# Designing a minibinder against a Nostoc low-complexity protein

Target, a low-complexity protein from Nostoc (possibly a single domain of it): MDVEELLQRYAAGERDFSFINIEGSDELYRANLSGINLSNSSLGEIFMEGSNLSGANLKGTQLGQTCLRNTSLRGADLTGADLRHANLDGADLTDAKLTNACLRNVVMRGANLTDADLTGAEIEFIQEMVKDSIFCRTIMPDGSIYNGTI

Starting binder: MTLREQWIQKNLELYDMRSDAYDELRDLYDELNALKDIQKKYGLEKDPEVNGMKEDVLSQIDAVTRVKKFIDRKMAEVYEIIMEIIKEENQ

Here is the predicted structure of the unmutated complex.
Amino acid sequence: MDVEELLQRYAAGERDFSFINIEGSDELYRANLSGINLSNSSLGEIFMEGSNLSGANLKGTQLGQTCLRNTSLRGADLTGADLRHANLDGADLTDAKLTNACLRNVVMRGANLTDADLTGAEIEFIQEMVKDSIFCRTIMPDGSIYNGTI
Amino acid sequence: MTLREQWIQKNLELYDMRSDAYDELRDLYDELNALKDIQKKYGLEKDPEVNGMKEDVLSQIDAVTRVKKFIDRKMAEVYEIIMEIIKEENQ
Repeated sequence: MDVEELLQRYAAGERDFSFINIEGSDELYRANLSGINLSNSSLGEIFMEGSNLSGANLKGTQLGQTCLRNTSLRGADLTGADLRHANLDGADLTDAKLTNACLRNVVMRGANLTDADLTGAEIEFIQEMVKDSIFCRTIMPDGSIYNGTI
Repeated sequence: MTLREQWIQKNLELYDMRSDAYDELRDLYDELNALKDIQKKYGLEKDPEVNGMKEDVLSQIDAVTRVKKFIDRKMAEVYEIIMEIIKEENQ
């Protein structure tokens, strides 16, 4: 499926785009996709900077090497999503479910992880890669609740 | 500087290069969208000059995307080195 078709169908009221493939080079730059169901879809390497994915169902979605800078992911369900090498700088992950997500080599400087659930997520917290992020009532990969900076 | 710190610095340099590519992509997509807006406003969807300008922008997007993909591969390689160093330090 190409991005133009997806955006047209979304504007027409469709929300179920599970199990689709969008190839790299396509872009969803500053797109409004709130509440979209992209579960088990493949969006690897796509440029999505500034997009609104609030409340999106992203369970099991392939998001490796994506640019998600300044994206709203408030309340999004990223359970089991593959975010390897993604850029989440400035992303709003408030209330996001990242349970069992793969976050290897993710950068998220200035991201908001307030009330986010990282239980079981695969991530190494390297200070420079998460600098200025907000961890407030954030459930960490081991299940503990964290408030502070790393 | 420790070996871990040296490799983390290399990863951050690659990260900054990728961020520059992302900044360039943002600007190119803004230009592409401006051309699409002109086409819609003035009914120029089939105008060969505007379509030629869009093709030029798309070609630049492709070139920057290839650079970004090269950097992604290098970042993945460097990250695995960092993880091996951390693993050795924890033994």

All structures and changes in binding described here came from computation, not from experiment.

## Step 1: Arg26 to Lys

Arg26, in the binder's first helix, lay against target Tyr29 and Phe47 and formed a salt bridge with Glu49, but also sat near the target's positively charged Arg69. Replacing it with Lys left predicted binding about the same, so the starting design remained the baseline, the best design so far.

Lys kept the aromatic contacts and reached target Glu27. Both the salt bridge and the close approach to Arg69 disappeared, and their effects may have cancelled.

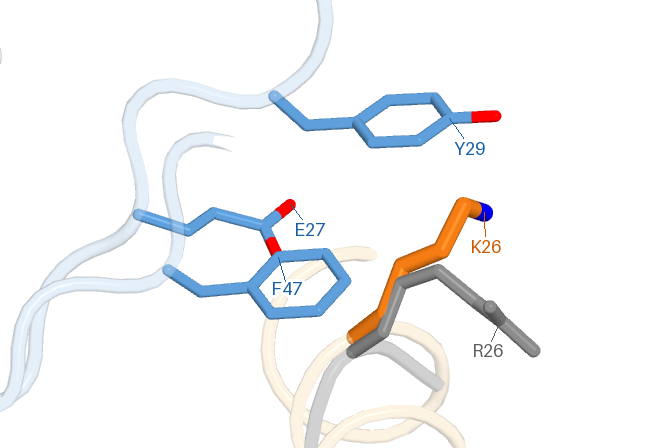
Arg26 to Lys beside target Glu27, Tyr29 and Phe47, with the old binder overlaid on the new pose, the old side chain in gray, the new one in orange and target residues in blue. Dashes in these pictures mark polar contacts in a single prediction; the text counts only contacts that most of the models share.

## Step 2: Tyr79 to His

On the binder's second helix, Tyr79 rested on target Arg104 and Asn105. His at this position was predicted to weaken binding and was dropped.

It still touched Asn105 and hydrogen-bonded to target Glu124, but no longer met Arg104, which also lost its salt bridge to binder Glu80. The larger Tyr ring probably covered this patch better.

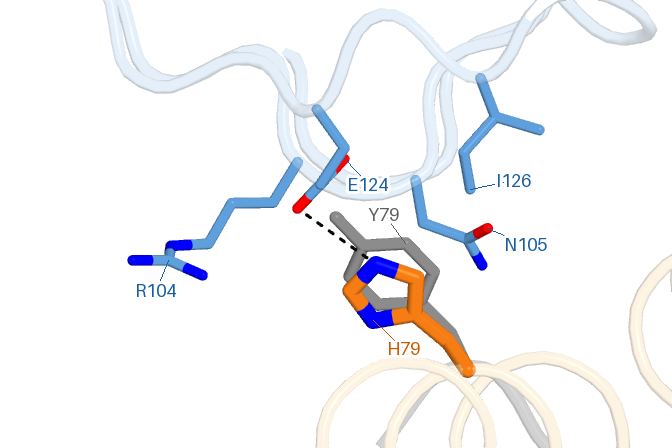
Tyr79 to His, with target Arg104, Asn105, Glu124 and Ile126.

## Step 3: Arg26 to Leu

This replacement removed the charge from binder Arg26, the neighbor of target Tyr29, Phe47, Glu49 and Arg69. Predicted binding hardly moved, and the baseline stood.

Leu touched only target Tyr29, while salt bridges shifted elsewhere. With both Lys and Leu tolerated, the bridge to Glu49 appeared dispensable.

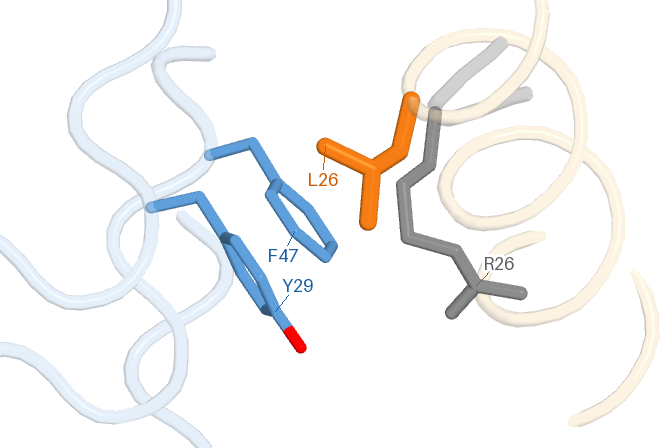
Arg26 to Leu near target Tyr29 and Phe47, with the old binder overlaid on the new pose.

## Step 4: Ser19 to Asn

Ser19, in the binder's first helix, only grazed target Arg69 and Asn87. With Asn in its place, predicted binding was stronger, and this design became the baseline.

Asn hydrogen-bonded to both target residues. Its amide reaches farther than a Ser hydroxyl and can both donate and accept hydrogen bonds, which likely let it engage partners that Ser fell short of.

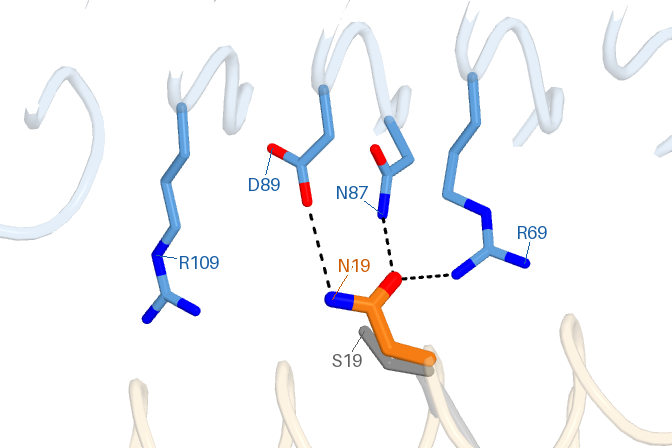
Ser19 to Asn, with target Arg69, Asn87, Asp89 and Arg109.

## Step 5: Tyr29 to His

The binder's Tyr29 lay against target Glu27, Tyr29 and Phe47. A His replacement gave weaker predicted binding and was not kept.

His hydrogen-bonded to target Glu27 and the backbone of Ser25, but left both aromatic rings. Binder Asp30 also lost its hydrogen bond to target Tyr29, and binder Asn19 and Tyr22 lost contact with Arg69. The new polar bonds apparently could not make up for the aromatic packing.

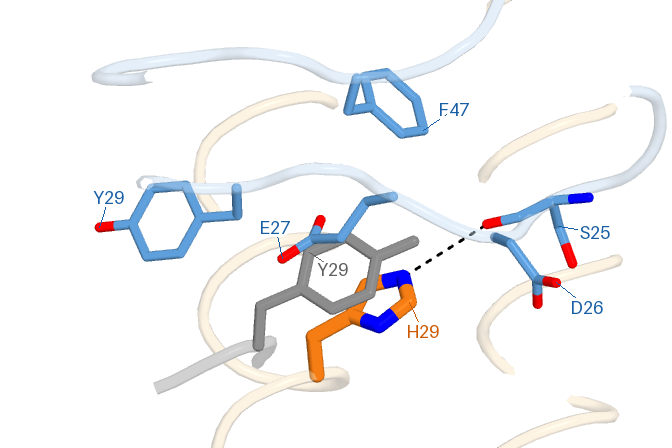
Binder Tyr29 to His, with target Ser25, Asp26, Glu27, Tyr29 and Phe47.

## Step 6: Lys36 to Asn

Farther along the first helix, binder Lys36 formed a salt bridge with target Glu27. Changing it to Asn was predicted to weaken binding, so Lys stayed.

Asn made no lasting contact with the target. Binder Asn19 and Tyr22 also came away from target Arg69, and binder Tyr29 from Phe47. The cost may have come from this wider loosening as much as from the missing bridge.

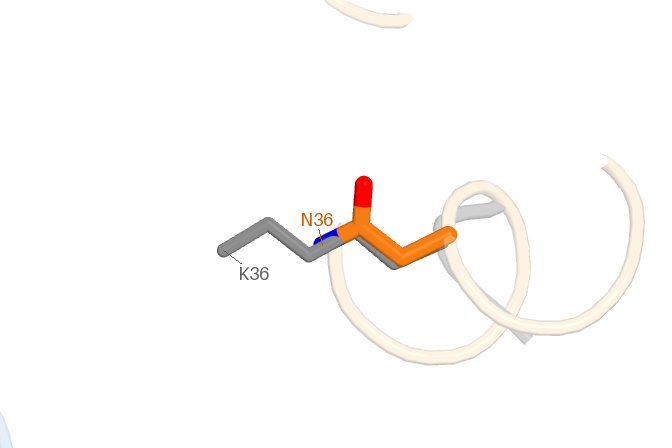
Lys36 to Asn, with the old binder overlaid on the new pose and no target residue near enough to draw.

## Step 7: Asn19 to Glu

Binder Asn19, hydrogen-bonded to target Arg69 and Asn87, was exchanged for the longer, negatively charged Glu. Predicted binding came out weaker, and Asn was retained.

Glu formed a salt bridge with Arg69 and still bonded to Asn87. However, binder Tyr22, Leu25 and Tyr29 lost their packing against target Arg69, Phe47 and Glu27, respectively. The site seemed to need the right length more than a charge, with Ser too short and Glu long enough to disturb its neighbors.

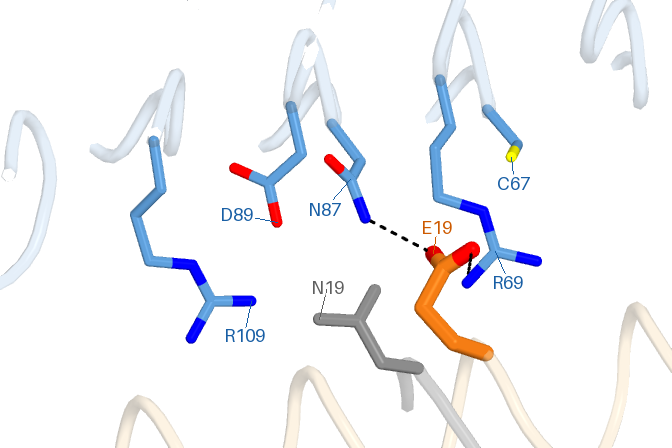
Asn19 to Glu, with target Cys67, Arg69, Asn87, Asp89 and Arg109.

## Step 8: Asp72 to Asn

Asp72, in the binder's second helix, leaned on target Gln65. Its neutral counterpart Asn was predicted to strengthen binding and joined Asn19 in the baseline.

Asn72 stayed against Gln65, gained a backbone hydrogen bond with it and also bonded to target Glu45. An amide can donate a hydrogen bond to a carboxylate that Asp would repel, which plausibly explained the gain. Binder Tyr79 also picked up target His85 and Glu124, although binder Lys69 lost its salt bridge to Glu45.

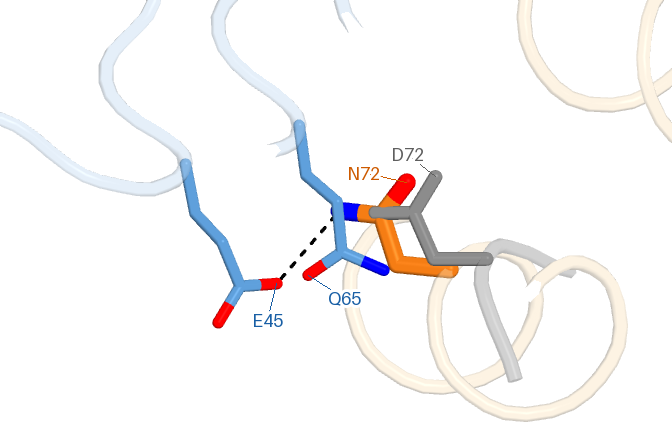
Asp72 to Asn, with target Glu45 and Gln65.

## Step 9: Leu32 to Asn

Leu32, in the binder's first helix, had no consistent contact with the target. Putting Asn there made predicted binding much weaker, and the replacement was discarded.

Asn did not engage the target either, yet binder Asn19 lost its bond to target Arg69, and binder Tyr22 came off Arg69 and Asn87. The effect was presumably indirect. Leu favors helices and packs well between them, so it may have supported the shape of the binding face.

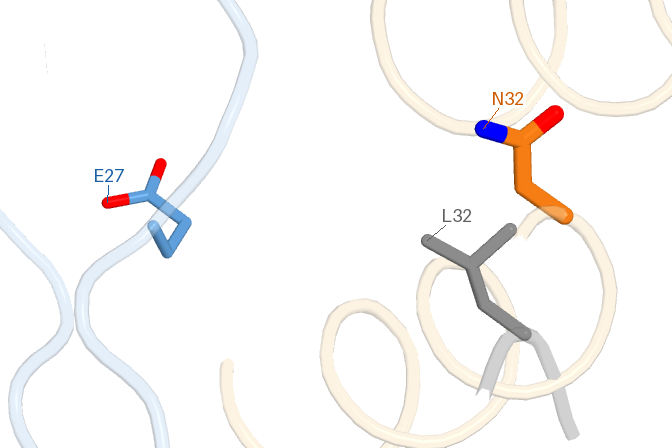
Leu32 to Asn, with target Glu27.

## Step 10: Asp16 to Glu

Binder Asp16, in the first helix, just brushed target Arg109. Lengthening it to Glu made no clear difference to predicted binding, and the baseline was unchanged.

Glu did form a salt bridge with Arg109. Such pairs often add little when exposed, because water already satisfies both charges, and that may have applied here.

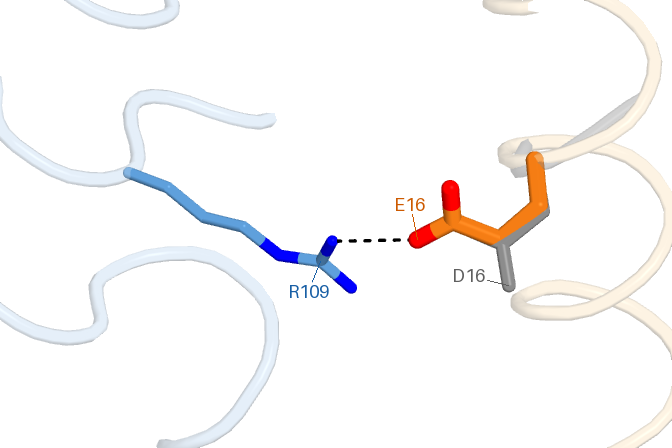
Asp16 to Glu, with target Arg109.

## Step 11: Lys36 to Gly

In the current baseline, binder Lys36 only skimmed target Glu27. Removing the side chain with Gly left predicted binding essentially level, and Lys was kept.

Gly had no stable target contact. Unlike in step 6, there was no salt bridge to lose, which may explain why this replacement was tolerated when Asn was not.

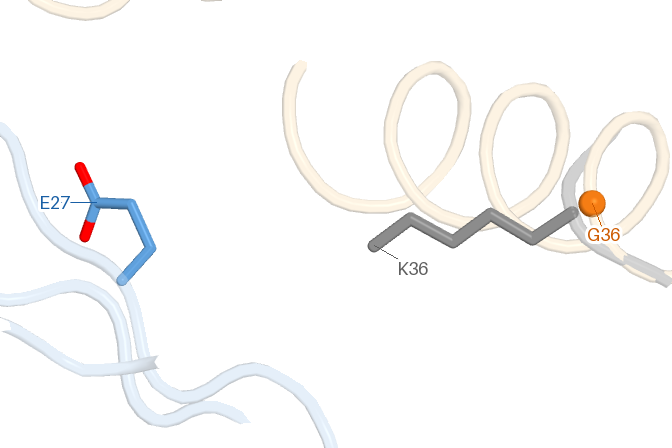
Lys36 to Gly, with target Glu27.

## Step 12: Lys68 to Arg

From the second helix, binder Lys68 hydrogen-bonded to the backbone of target Glu45. Arg gave similar predicted binding and was not carried forward.

It preserved that bond and added a salt bridge to target Glu27, but binder Asn72 lost its hydrogen bond to Glu45. One polar contact seemed to have been traded for another.

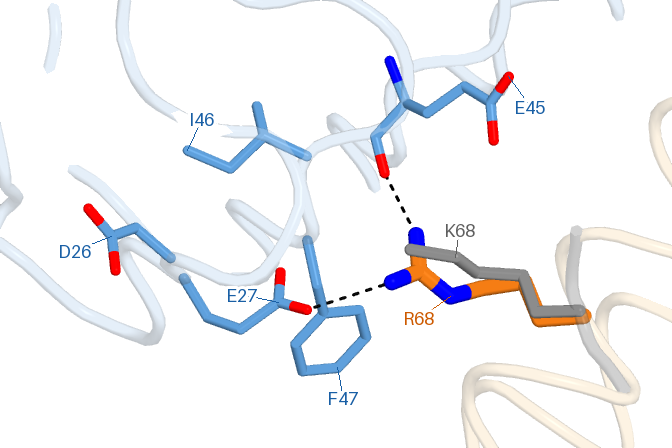
Lys68 to Arg, with target Asp26, Glu27, Glu45, Ile46 and Phe47.

## Step 13: Asn11 to Lys

Early in the first helix, binder Asn11 hydrogen-bonded to target Asn105. Replacing it with Lys was predicted neither to strengthen nor to weaken binding appreciably, so the baseline held.

Lys kept the bond and extended to target Met129. Losses between binder Asn72 and target Glu45, and between binder Tyr79 and target His85, may have offset the extra contact.

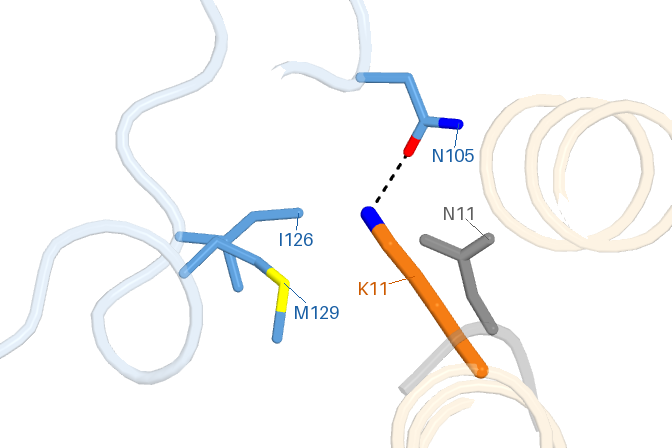
Asn11 to Lys, with target Asn105, Ile126 and Met129.

## Step 14: Lys36 to Tyr

Binder Lys36, still in marginal contact with target Glu27, was replaced by the bulky Tyr. Predicted binding was about equal to that of the baseline, which stayed in place.

The ring found no steady partner on the target. Since Gly and Tyr fared alike, position 36 probably lay outside the working interface of this baseline.

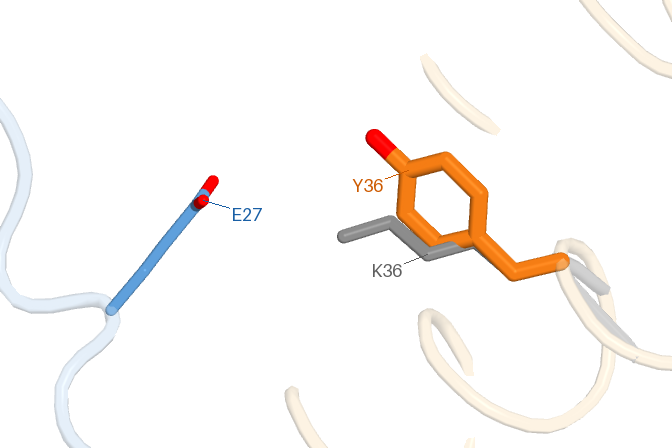
Lys36 to Tyr, with target Glu27.

## Step 15: Asp23 to Glu

Asp23, in the binder's first helix, formed a salt bridge with target Arg69. Glu, with the same charge on a longer side chain, was predicted to weaken binding and was set aside.

The bridge was lost, and the carboxylate ended up near the target's negative Glu49. The binder also shifted on the target, separating binder Asn19 from Asn87 and binder Tyr22 from Arg69. The shorter Asp likely held its charge where it could meet Arg69 while avoiding Glu49.

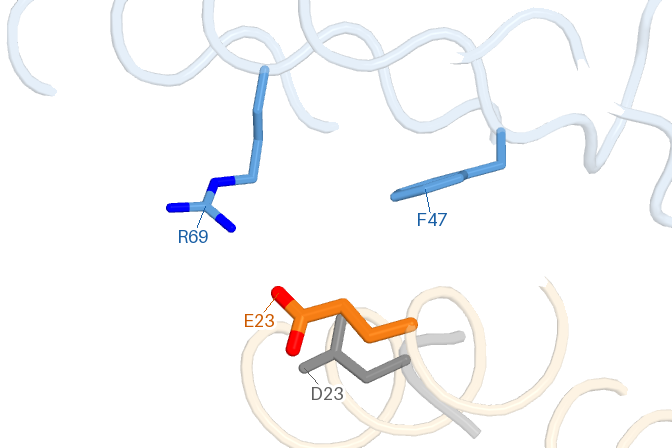
Asp23 to Glu near target Phe47 and Arg69, with the old binder overlaid on the new pose.

## Step 16: Met83 to Gln

Toward the end of the second helix, binder Met83 lay against target Glu124. Predicted binding was stronger with Gln, which entered the baseline.

Gln made only glancing contact with Glu124, so the contacts did not explain the gain. A polar side chain may simply have suited the surroundings of an acidic residue better than a hydrophobic one.

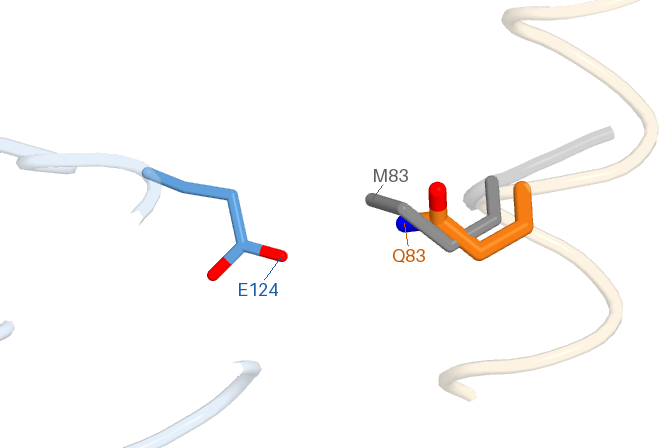
Met83 to Gln, with target Glu124.

## Step 17: Tyr15 to Phe

Binder Tyr15, in the first helix, rested on target Val107. Removing its hydroxyl with Phe had little effect on predicted binding, and Tyr remained.

Phe stayed on Val107 and also touched target Asn105 and Met129. The hydroxyl had bonded to target Asp89 in the starting design, but appeared unnecessary in this baseline.

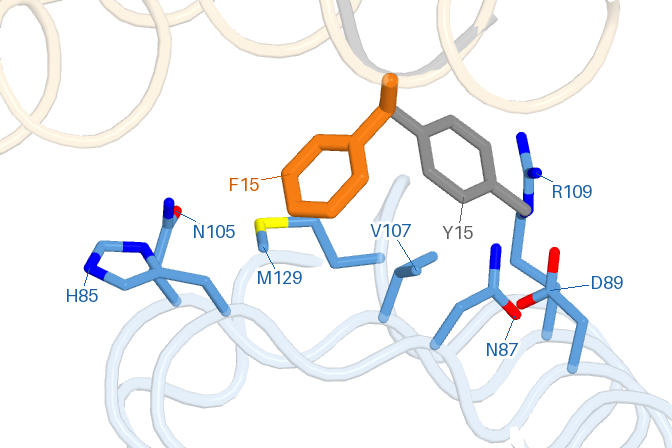
Tyr15 to Phe, with target His85, Asn87, Asp89, Asn105, Val107, Arg109 and Met129.

## Step 18: Asp16 to Glu

The replacement from step 10 was repeated on the newer baseline, where binder Asp16 already formed a salt bridge with target Arg109. Predicted binding again showed no real change, and Asp was kept.

Glu made the same bridge, suggesting that either length could serve here.

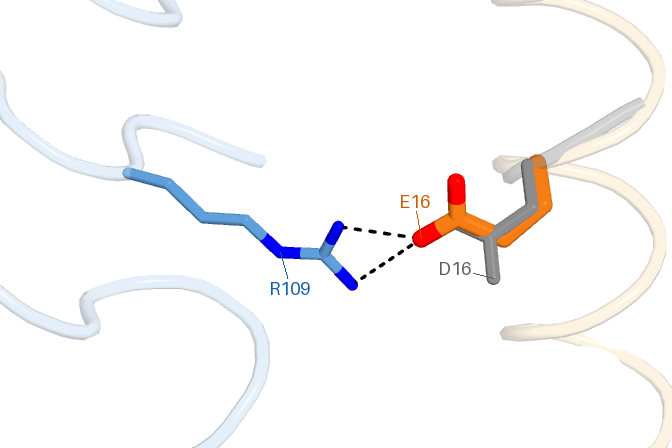
Asp16 to Glu, with target Arg109.

## The final design and what the target wants

The best design carried Ser19 to Asn, Asp72 to Asn and Met83 to Gln. Its predicted binding was much stronger than that of the starting binder, and its interface was modelled with confidence.

Final binder: MTLREQWIQKNLELYDMRNDAYDELRDLYDELNALKDIQKKYGLEKDPEVNGMKEDVLSQIDAVTRVKKFINRKMAEVYEIIQEIIKEENQ

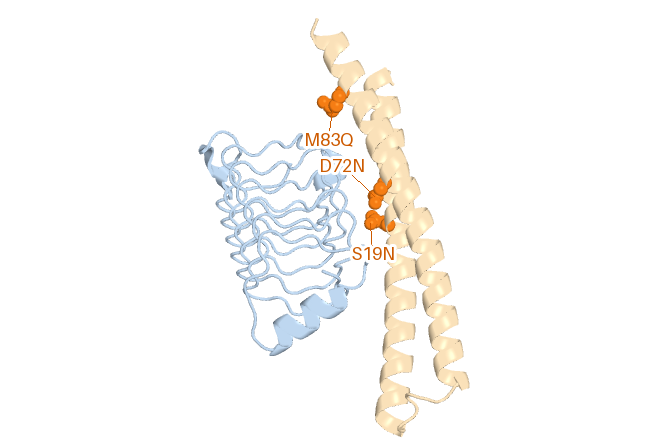
The whole final complex, with the target in pale blue, the binder in pale orange and the side chains that differ from the start as orange spheres.

The predictions favored a first helix that laid large side chains across the target's loops. Binder Tyr22 covered target Phe47, Cys67, Arg69 and Asn87, binder Leu25 met Phe47, and binder Tyr29 lay on target Glu27, Tyr29 and Phe47. Positions 22 and 25 were never varied, so their importance was inferred from contacts. At position 15, either Tyr or Phe suited target Val107.

Around target Arg69, the predictions favored polar side chains of the right length: binder Asn19 to link Arg69 and Asn87, and binder Asp23 for the salt bridge. On the second helix, they favored a neutral amide at 72 facing target Glu45 and Gln65, Tyr at 79 over target His85, Arg104, Asn105 and Glu124, and, for less clear reasons, Gln at 83.

The replacements to avoid were Glu at binder positions 19 or 23, His at 29 or 79, and above all Asn in place of Leu32, even though that residue made no steady target contact. Positions 11, 16, 26 and 68 tolerated the alternatives tried, as did 36 apart from Asn in an earlier baseline. New salt bridges alone brought no predicted gain, and most replacements that weakened predicted binding also pulled binder Tyr22 off target Arg69, which marked that region as the one to preserve.